Our target is the molybdopterin synthase catalytic subunit from Gammaproteobacteria.

Here is its sequence: MSSQIIDCHFEPYQLLNEHQQTLQAGSFGACACFVGSMRDFNDNASVSGMQLEHYPQMTAHYLDKLEQQARQQWPLLDCLIVHRVGAIAPNDPIVLIGCWSAHRRAALEACAWLIEELKQRAPFWKKETRPDGERWVESNTDGH

And here is the starting nanobody, numbered sequentially: EVQLVESGGGLVQAGGSLRLSCVASGITLEGDDLAWYRQPPGNERDWVATIMDDELFYADSVKGRFTVSRDNAKNTLYLQMNSLEPEDTATYYCWDMDYGIWGQGTLVTVSS

Folding the sequences together gives this model.
Amino acid sequence: MSSQIIDCHFEPYQLLNEHQQTLQAGSFGACACFVGSMRDFNDNASVSGMQLEHYPQMTAHYLDKLEQQARQQWPLLDCLIVHRVGAIAPNDPIVLIGCWSAHRRAALEACAWLIEELKQRAPFWKKETRPDGERWVESNTDGH
Amino acid sequence: EVQLVESGGGLVQAGGSLRLSCVASGITLEGDDLAWYRQPPGNERDWVATIMDDELFYADSVKGRFTVSRDNAKNTLYLQMNSLEPEDTATYYCWDMDYGIWGQGTLVTVSS
């Protein structure tokens, strides 16, 4: 199991490269990846940061199941999901998905499926901060 | 055939209660990770509650008001919704994570 939840900044392309080096040399012909980052604009307003909340045990189990489901649907050699939680600033990476396979179709399809499943079903939620206190905001993500 | 069928939705006044049911056929819910989601009118589908390894998890907006449970003998997942608010108005869906399938949904309308 290579998928994980982290609560700090990470370098997605360095992490992807390091993970790839752990795979058997010559085994894969394709890698498809996705890196999602926080935008500095949301709903026609500037955004200075956000806080993502989760239940650690539940979300770790969820990522594990997603990886297992992807491996069952496509002939992947490996699959990686890294998702950040906690305090996130604009331009910070939030998610990295990596899919390795012998041929490009499996890697591309699995990667696309994983990002859609993650956006649709990950049980994270946002905590919005304002000048005189905090209010809780349910997570709503645009599935573009 | 494999399917999940939700029922128990309807119109209820604020402060009221409803119990939703999700009956599975063609699969067995025992041992599966199961969840309820809801889609408010004009909005995306939001997570509500999960049962995983017999542990229960709830979104903050429903904690203390909603209870998820499973009856293995009836192959049915339940959502007990108490102290309903107009913001709870949505189509509610059950989801079996292990099979990756959704139900068709049941509409809950909470009037003020």

Every structure and effect we discuss comes from computer prediction rather than measurement.

## Trial 1: positions 57 and 95

Once Phe57Tyr+Trp95Asp is introduced, the predicted interaction with the target strengthens greatly, and this becomes our template, the design we edit next. In the binder's CDR2, Tyr57 rests against target Tyr55 and Met58, as phenylalanine did. In CDR3, Trp95 simply lay against target Arg121, whereas Asp95 adds a salt bridge. The backbone of binder Gly100 also gains a hydrogen bond to that arginine. Charge pairing is a tempting explanation, but the edits arrive together, so we cannot divide the credit.

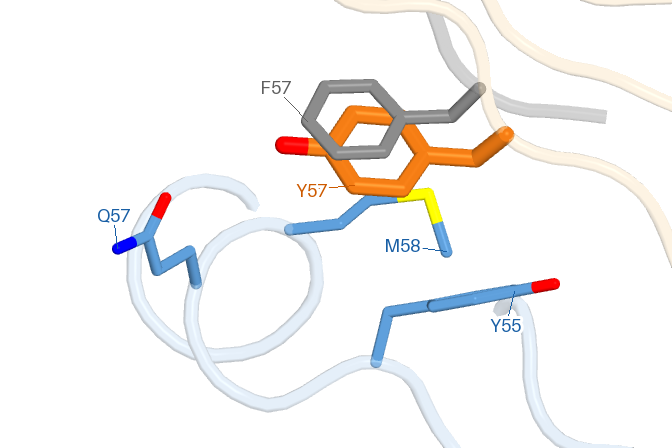
Here is Phe57Tyr, with the old side chain gray, the new one orange, and target Tyr55, Gln57 and Met58 blue. In every panel, a dashed line is a polar contact in that particular model; the text goes by what most predictions agree on, which may be fewer bonds.

## Trial 2: position 57

The Tyr57Leu variant seems, in the prediction, to bind far less strongly than the template. Tyrosine lay against target Tyr55 and Met58, but with leucine the binder cannot be placed reliably. Perhaps this patch needs a flat aromatic ring, and being hydrophobic is not enough.

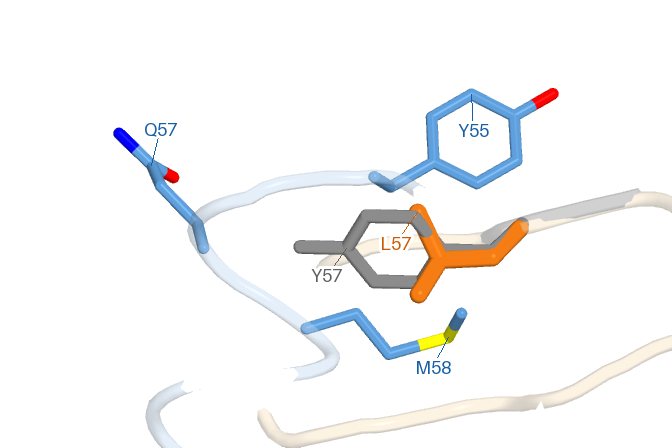
Tyr57Leu is laid onto the earlier pose, beside target Tyr55, Gln57 and Met58.

## Trial 3: positions 53 and 57

Introducing Asp53Glu+Tyr57Ala sharply lowers the binder's predicted affinity. Again, no trustworthy pose emerges. Binder Asp53 only grazed target His61, while alanine removes the ring that met target Tyr55 and Met58. The leucine result makes us suspect position 57, though this pair cannot settle it.

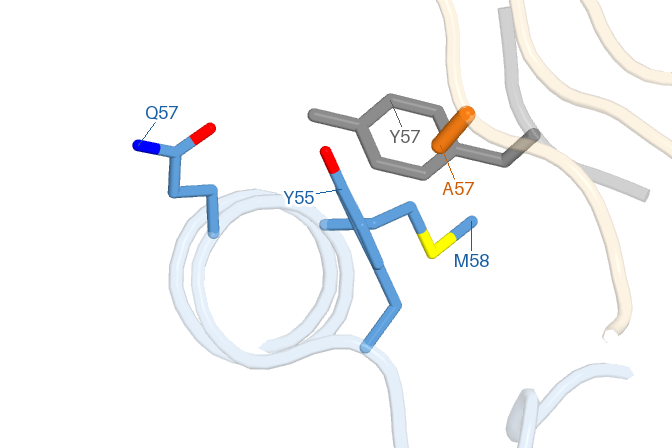
We see Tyr57Ala with target Tyr55, Gln57 and Met58.

## Trial 4: position 33

With Asp33Tyr in place, the modelled interaction strengthens, and we carry this edit forward. In CDR1, Asp33 made a hydrogen bond to target His61 and a salt bridge to Lys65. Tyrosine instead settles against target Met58 and Tyr62, and its binder neighbour Asp32 takes over both polar contacts. So the likely benefit is that we add aromatic packing while keeping the charge pairing.

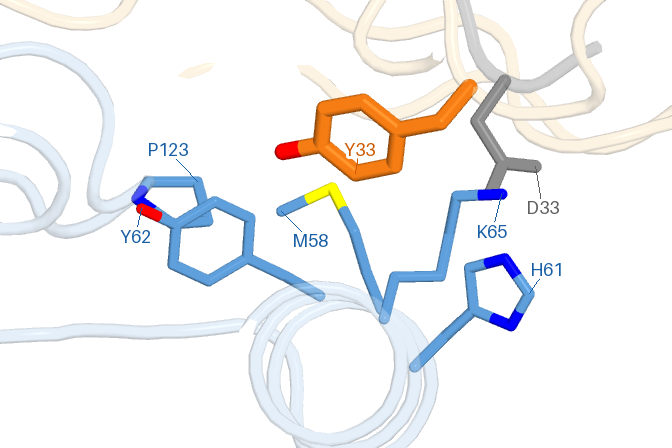
Asp33Tyr appears among target Met58, His61, Tyr62, Lys65 and Pro123.

## Trial 5: positions 52 and 57

The Met52Leu+Tyr57Phe variant is expected to bind less strongly than the template. Yet binder residue 52 still touches target Met58 and His61, and residue 57 still meets target Tyr55 and Met58. Binder Glu55 even gains a hydrogen bond to target Gln57. The contacts don't explain this loss.

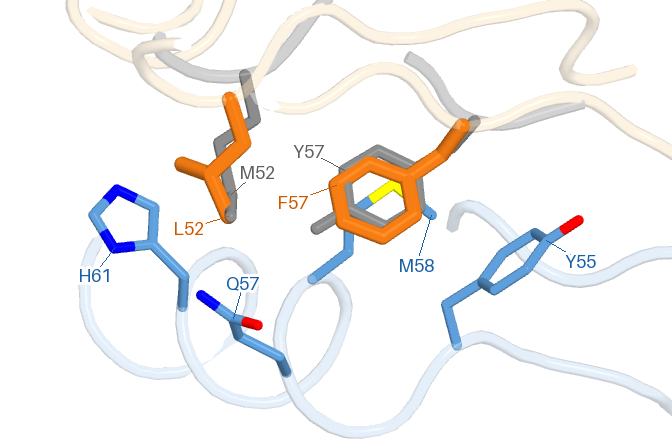
Met52Leu+Tyr57Phe is shown with target Tyr55, Gln57, Met58 and His61.

## Trial 6: positions 57 and 95

Putting Tyr57Arg+Asp95Arg into the binder greatly lowers its computed affinity. The template had a ring against target Tyr55 and Met58 and a salt bridge to Arg121, while this variant has no dependable placement. A positive charge facing target Arg121 could be repelled, and losing the ring could hurt too.

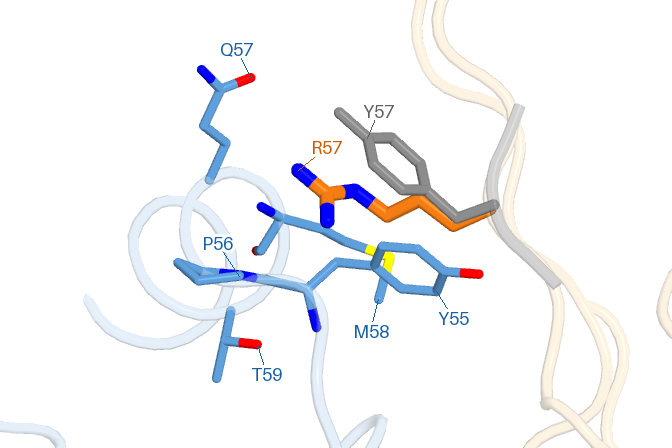
Tyr57Arg is overlaid on the earlier pose, near target Tyr55, Pro56, Gln57, Met58 and Thr59.

## Trial 7: positions 32 and 98

Once we make Asp32Glu+Asp98Phe, the predicted interaction weakens greatly. Both aspartates formed salt bridges with target Lys65. Glu32 keeps the charge but finds no lasting partner, and Phe98 lies against target Lys65 and Gln69, with a backbone hydrogen bond to the latter. Binder Tyr33 also loses its packing. Plausibly, the new contacts cannot make up for leaving that lysine without either acidic partner.

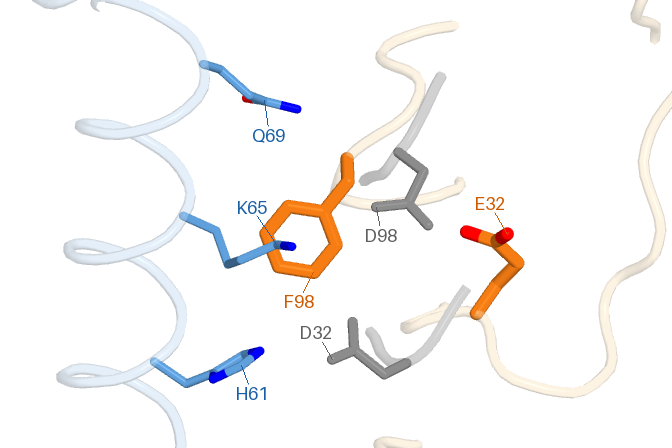
Here is Asp32Glu+Asp98Phe, with target His61, Lys65 and Gln69.

## Trial 8: position 59

It seems from the prediction that the Ala59Gln variant binds more strongly than the template, so it takes over that role. Both side chains at this CDR2 position touch Trp125, in a target loop. The longer glutamine may cover the broad indole ring better, although it gains no new partner.

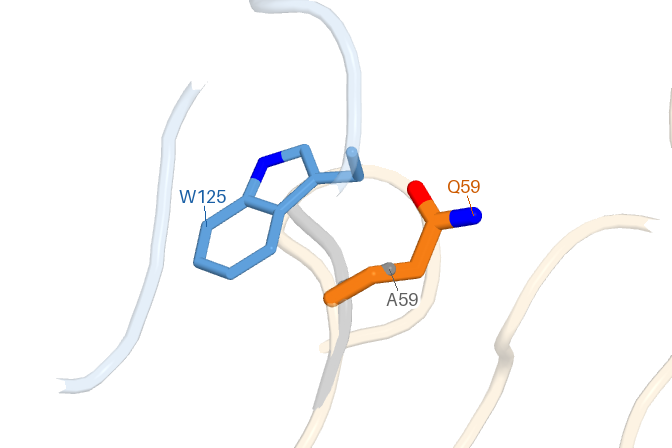
Ala59Gln is drawn beside target Trp125.

## Trial 9: position 52

Introducing Met52Thr lowers the expected affinity. Methionine reached target Met58 and His61, whereas the short, branched threonine holds no stable contact. Nearby contacts rearrange, and binder Asp32 loses its bonds to target His61 and Lys65. We can infer that reach matters here, perhaps partly by keeping the neighbours in position.

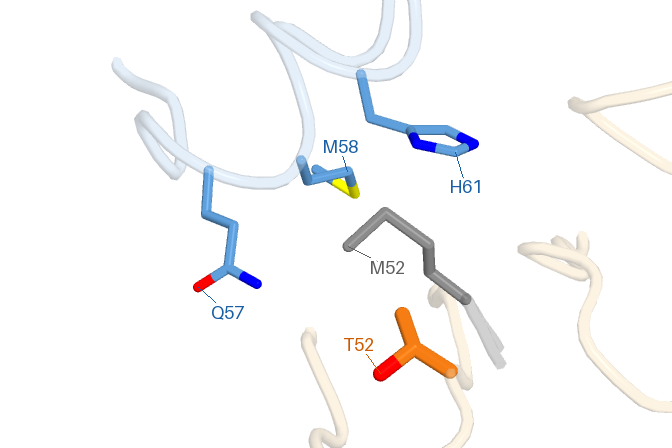
We see Met52Thr with target Gln57, Met58 and His61.

## Trial 10: position 55

After Glu55Asp, the modelled interaction persists essentially unaltered, and we keep the template. Binder Glu55 only brushed target Gln57, and the shorter aspartate has no regular contact. This CDR2 position appears to sit at the rim and contribute little.

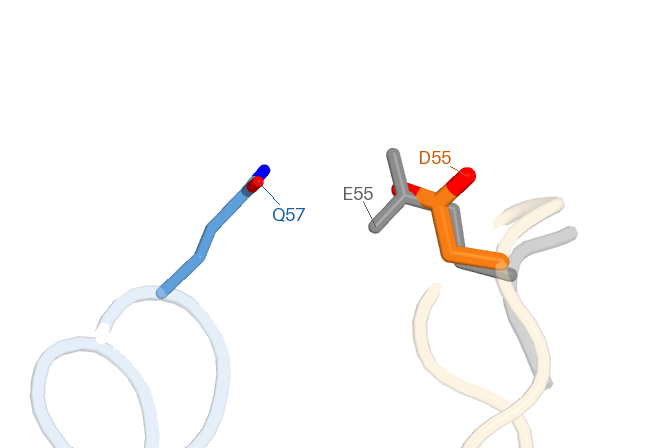
Glu55Asp appears with target Gln57.

## Trial 11: positions 57 and 59

The Tyr57Phe+Gln59Ala variant is predicted to bind far less strongly than the template. Phe57 still meets target Tyr55 and Met58, but Ala59 no longer holds target Trp125, and binder Gly100 loses its hydrogen bond to target Arg121. Undoing the helpful glutamine probably accounts for some of this. The size of the drop hints that the Tyr57 hydroxyl matters too, though it has no evident bonding partner.

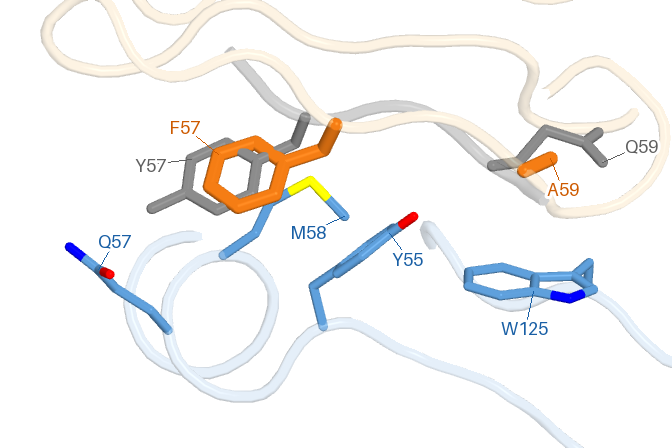
Tyr57Phe+Gln59Ala is shown with target Tyr55, Gln57, Met58 and Trp125.

## Trial 12: position 95

Introducing Asp95Ala cuts the computed affinity steeply. Alanine gives up both the salt bridge and the packing with target Arg121. The whole binder shifts, and its framework Tyr37 loses a hydrogen bond to that arginine's backbone. Now we have position 95 on its own, and the result suggests that the aspartate anchors the pose.

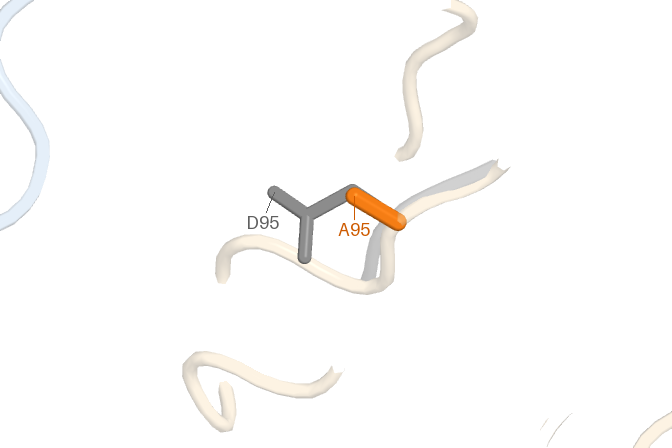
For Asp95Ala, the old binder is laid onto the new pose, with no target residue near enough to draw.

## Trial 13: position 50

Once Thr50Gly is introduced, the predicted interaction becomes much weaker. This CDR2 threonine sat against target Met58, and glycine has no side chain to offer. Binder Tyr33 also loses touch with target Tyr62, and binder Asp60 loses a hydrogen bond to target Trp125. A cavity or a looser backbone could explain why the effects spread.

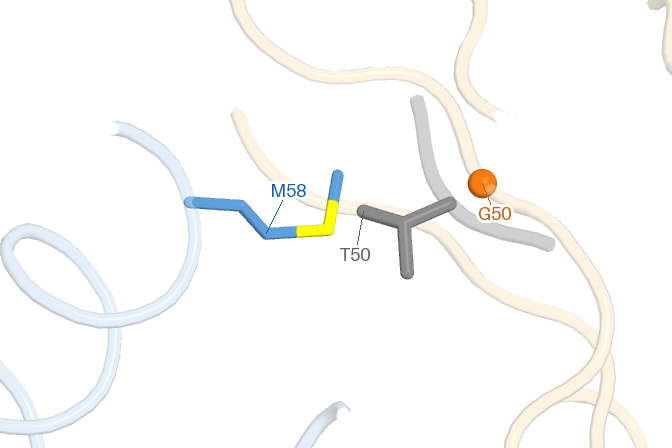
Here is Thr50Gly beside target Met58.

## Trial 14: position 97

The Met97Gln variant seems, as modelled, to bind about as strongly as the template, so methionine stays. In CDR3, Met97 lies along target Tyr62, Lys65 and Leu66. Glutamine drops the Leu66 contact but adds a hydrogen bond to the Tyr62 backbone, and the two changes may cancel. Both residues bond to target Gln69 through their own backbone.

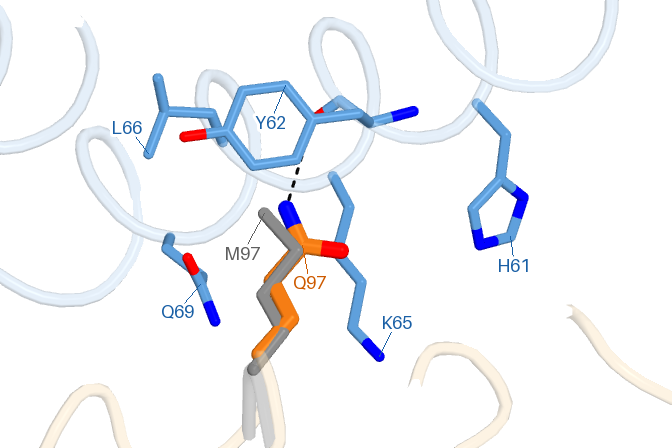
Met97Gln appears among target His61, Tyr62, Lys65, Leu66 and Gln69.

## Trial 15: position 33

Putting Tyr33Trp into the binder greatly reduces its predicted affinity. The larger ring keeps target Met58 and Tyr62 and spreads onto His61 and Lys65. But binder Asp32 loses its bonds to those last two, and binder Met52 comes away from target Met58. Tryptophan apparently gains its contacts by crowding out useful neighbours.

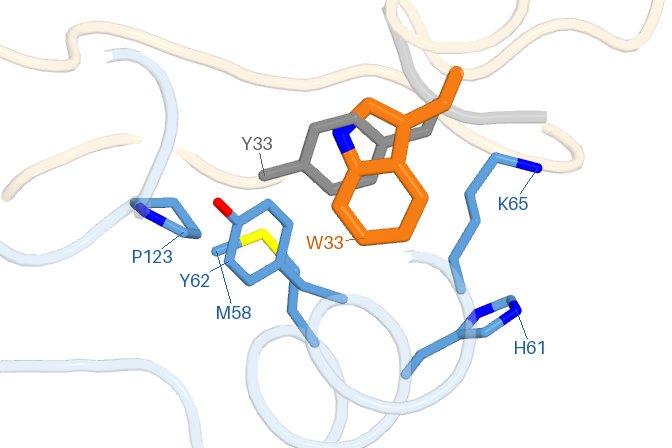
We see Tyr33Trp with target Met58, His61, Tyr62, Lys65 and Pro123.

## Trial 16: position 58

With Tyr58Thr in place, the computed interaction stays about the same, and the template is unchanged. This CDR2 residue hydrogen bonds to target Tyr55 through its backbone, which threonine does too. That probably explains why the ring is dispensable here.

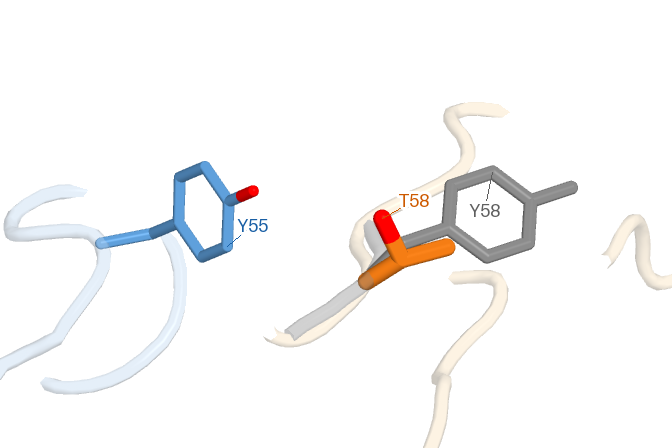
Tyr58Thr is drawn beside target Tyr55.

## Trial 17: position 97

The Met97Trp variant is expected to bind less strongly than the template. Tryptophan keeps target Tyr62 and the backbone bond to Gln69, but trades Lys65 and Leu66 for Met58 and Pro123. Binder Tyr33 loses target Met58, and binder Asp32 loses both polar contacts. Since flexible glutamine is tolerated here, bulk looks like the problem.

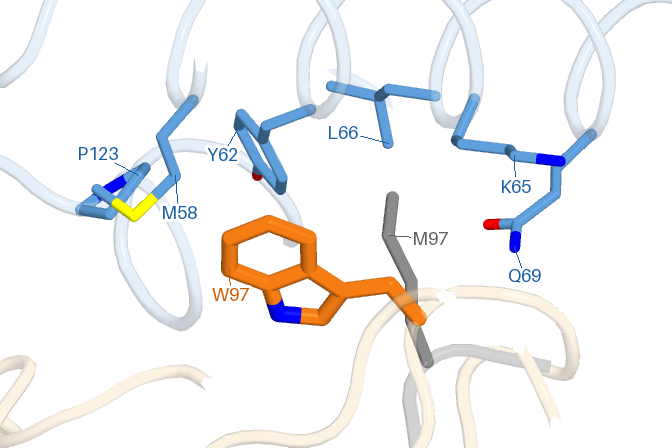
Met97Trp is shown among target Met58, Tyr62, Lys65, Leu66, Gln69 and Pro123.

## Trial 18: position 33

Introducing Tyr33Thr lowers the modelled affinity. Threonine keeps target Tyr62 and hydrogen bonds to His61, but no longer reaches Met58. Although binder Thr50 gains a hydrogen bond to target Tyr62, binder Asp32 again loses target His61 and Lys65. Of the residues tried at 33, only tyrosine combines packing with an engaged Asp32, which may be its advantage.

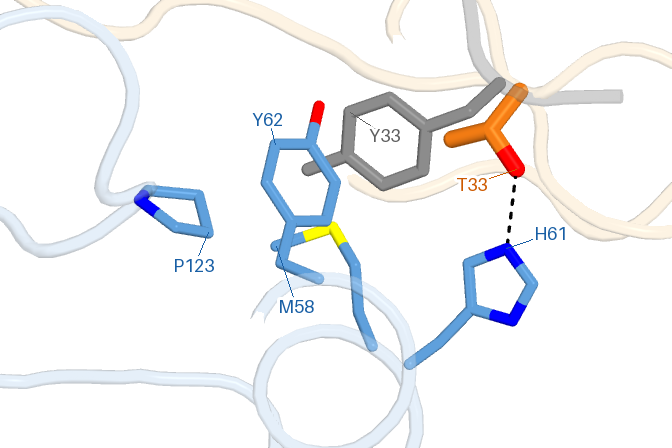
Here is Tyr33Thr with target Met58, His61, Tyr62 and Pro123.

## What this target wants

Our best design carries Asp33Tyr+Phe57Tyr+Ala59Gln+Trp95Asp and is predicted to bind far more strongly than the start, with a confidently modelled interface.

Here is its sequence: EVQLVESGGGLVQAGGSLRLSCVASGITLEGDYLAWYRQPPGNERDWVATIMDDELYYQDSVKGRFTVSRDNAKNTLYLQMNSLEPEDTATYYCDDMDYGIWGQGTLVTVSS

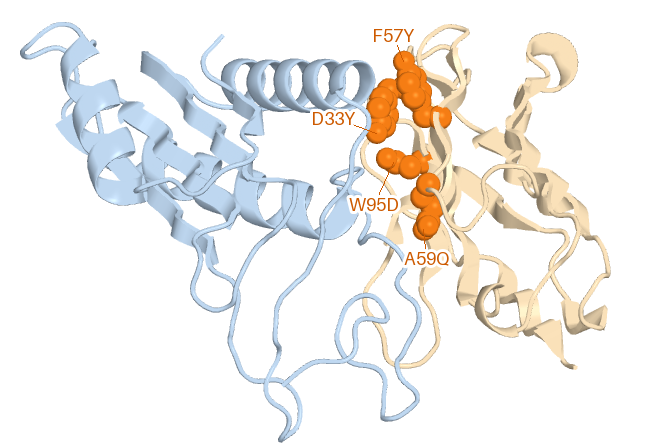
The whole final complex shows the target in pale blue, the binder in pale orange and the changed side chains as orange spheres.

The predictions favor acidic partners for two positive charges on the target. Binder Asp95 pairs with target Arg121, supported by binder Tyr37, Gly100 and Trp102. Binder Asp32 and Asp98 pair with target Lys65.

They also favor close packing around target Met58, with tyrosines at binder positions 33 and 57, threonine at 50 and a long methionine at 52. Framework Trp47 joins this patch, though we never vary it. Against target Trp125, glutamine at binder position 59 is preferred to alanine.

There is some freedom at binder positions 55 and 58, and 97 accepts methionine or glutamine. What the predictions advise against is removing the ring at 57 or the charge at 95, shortening 33, 50 or 52, and putting tryptophan at 33 or 97, where its new contacts come at the neighbours' expense.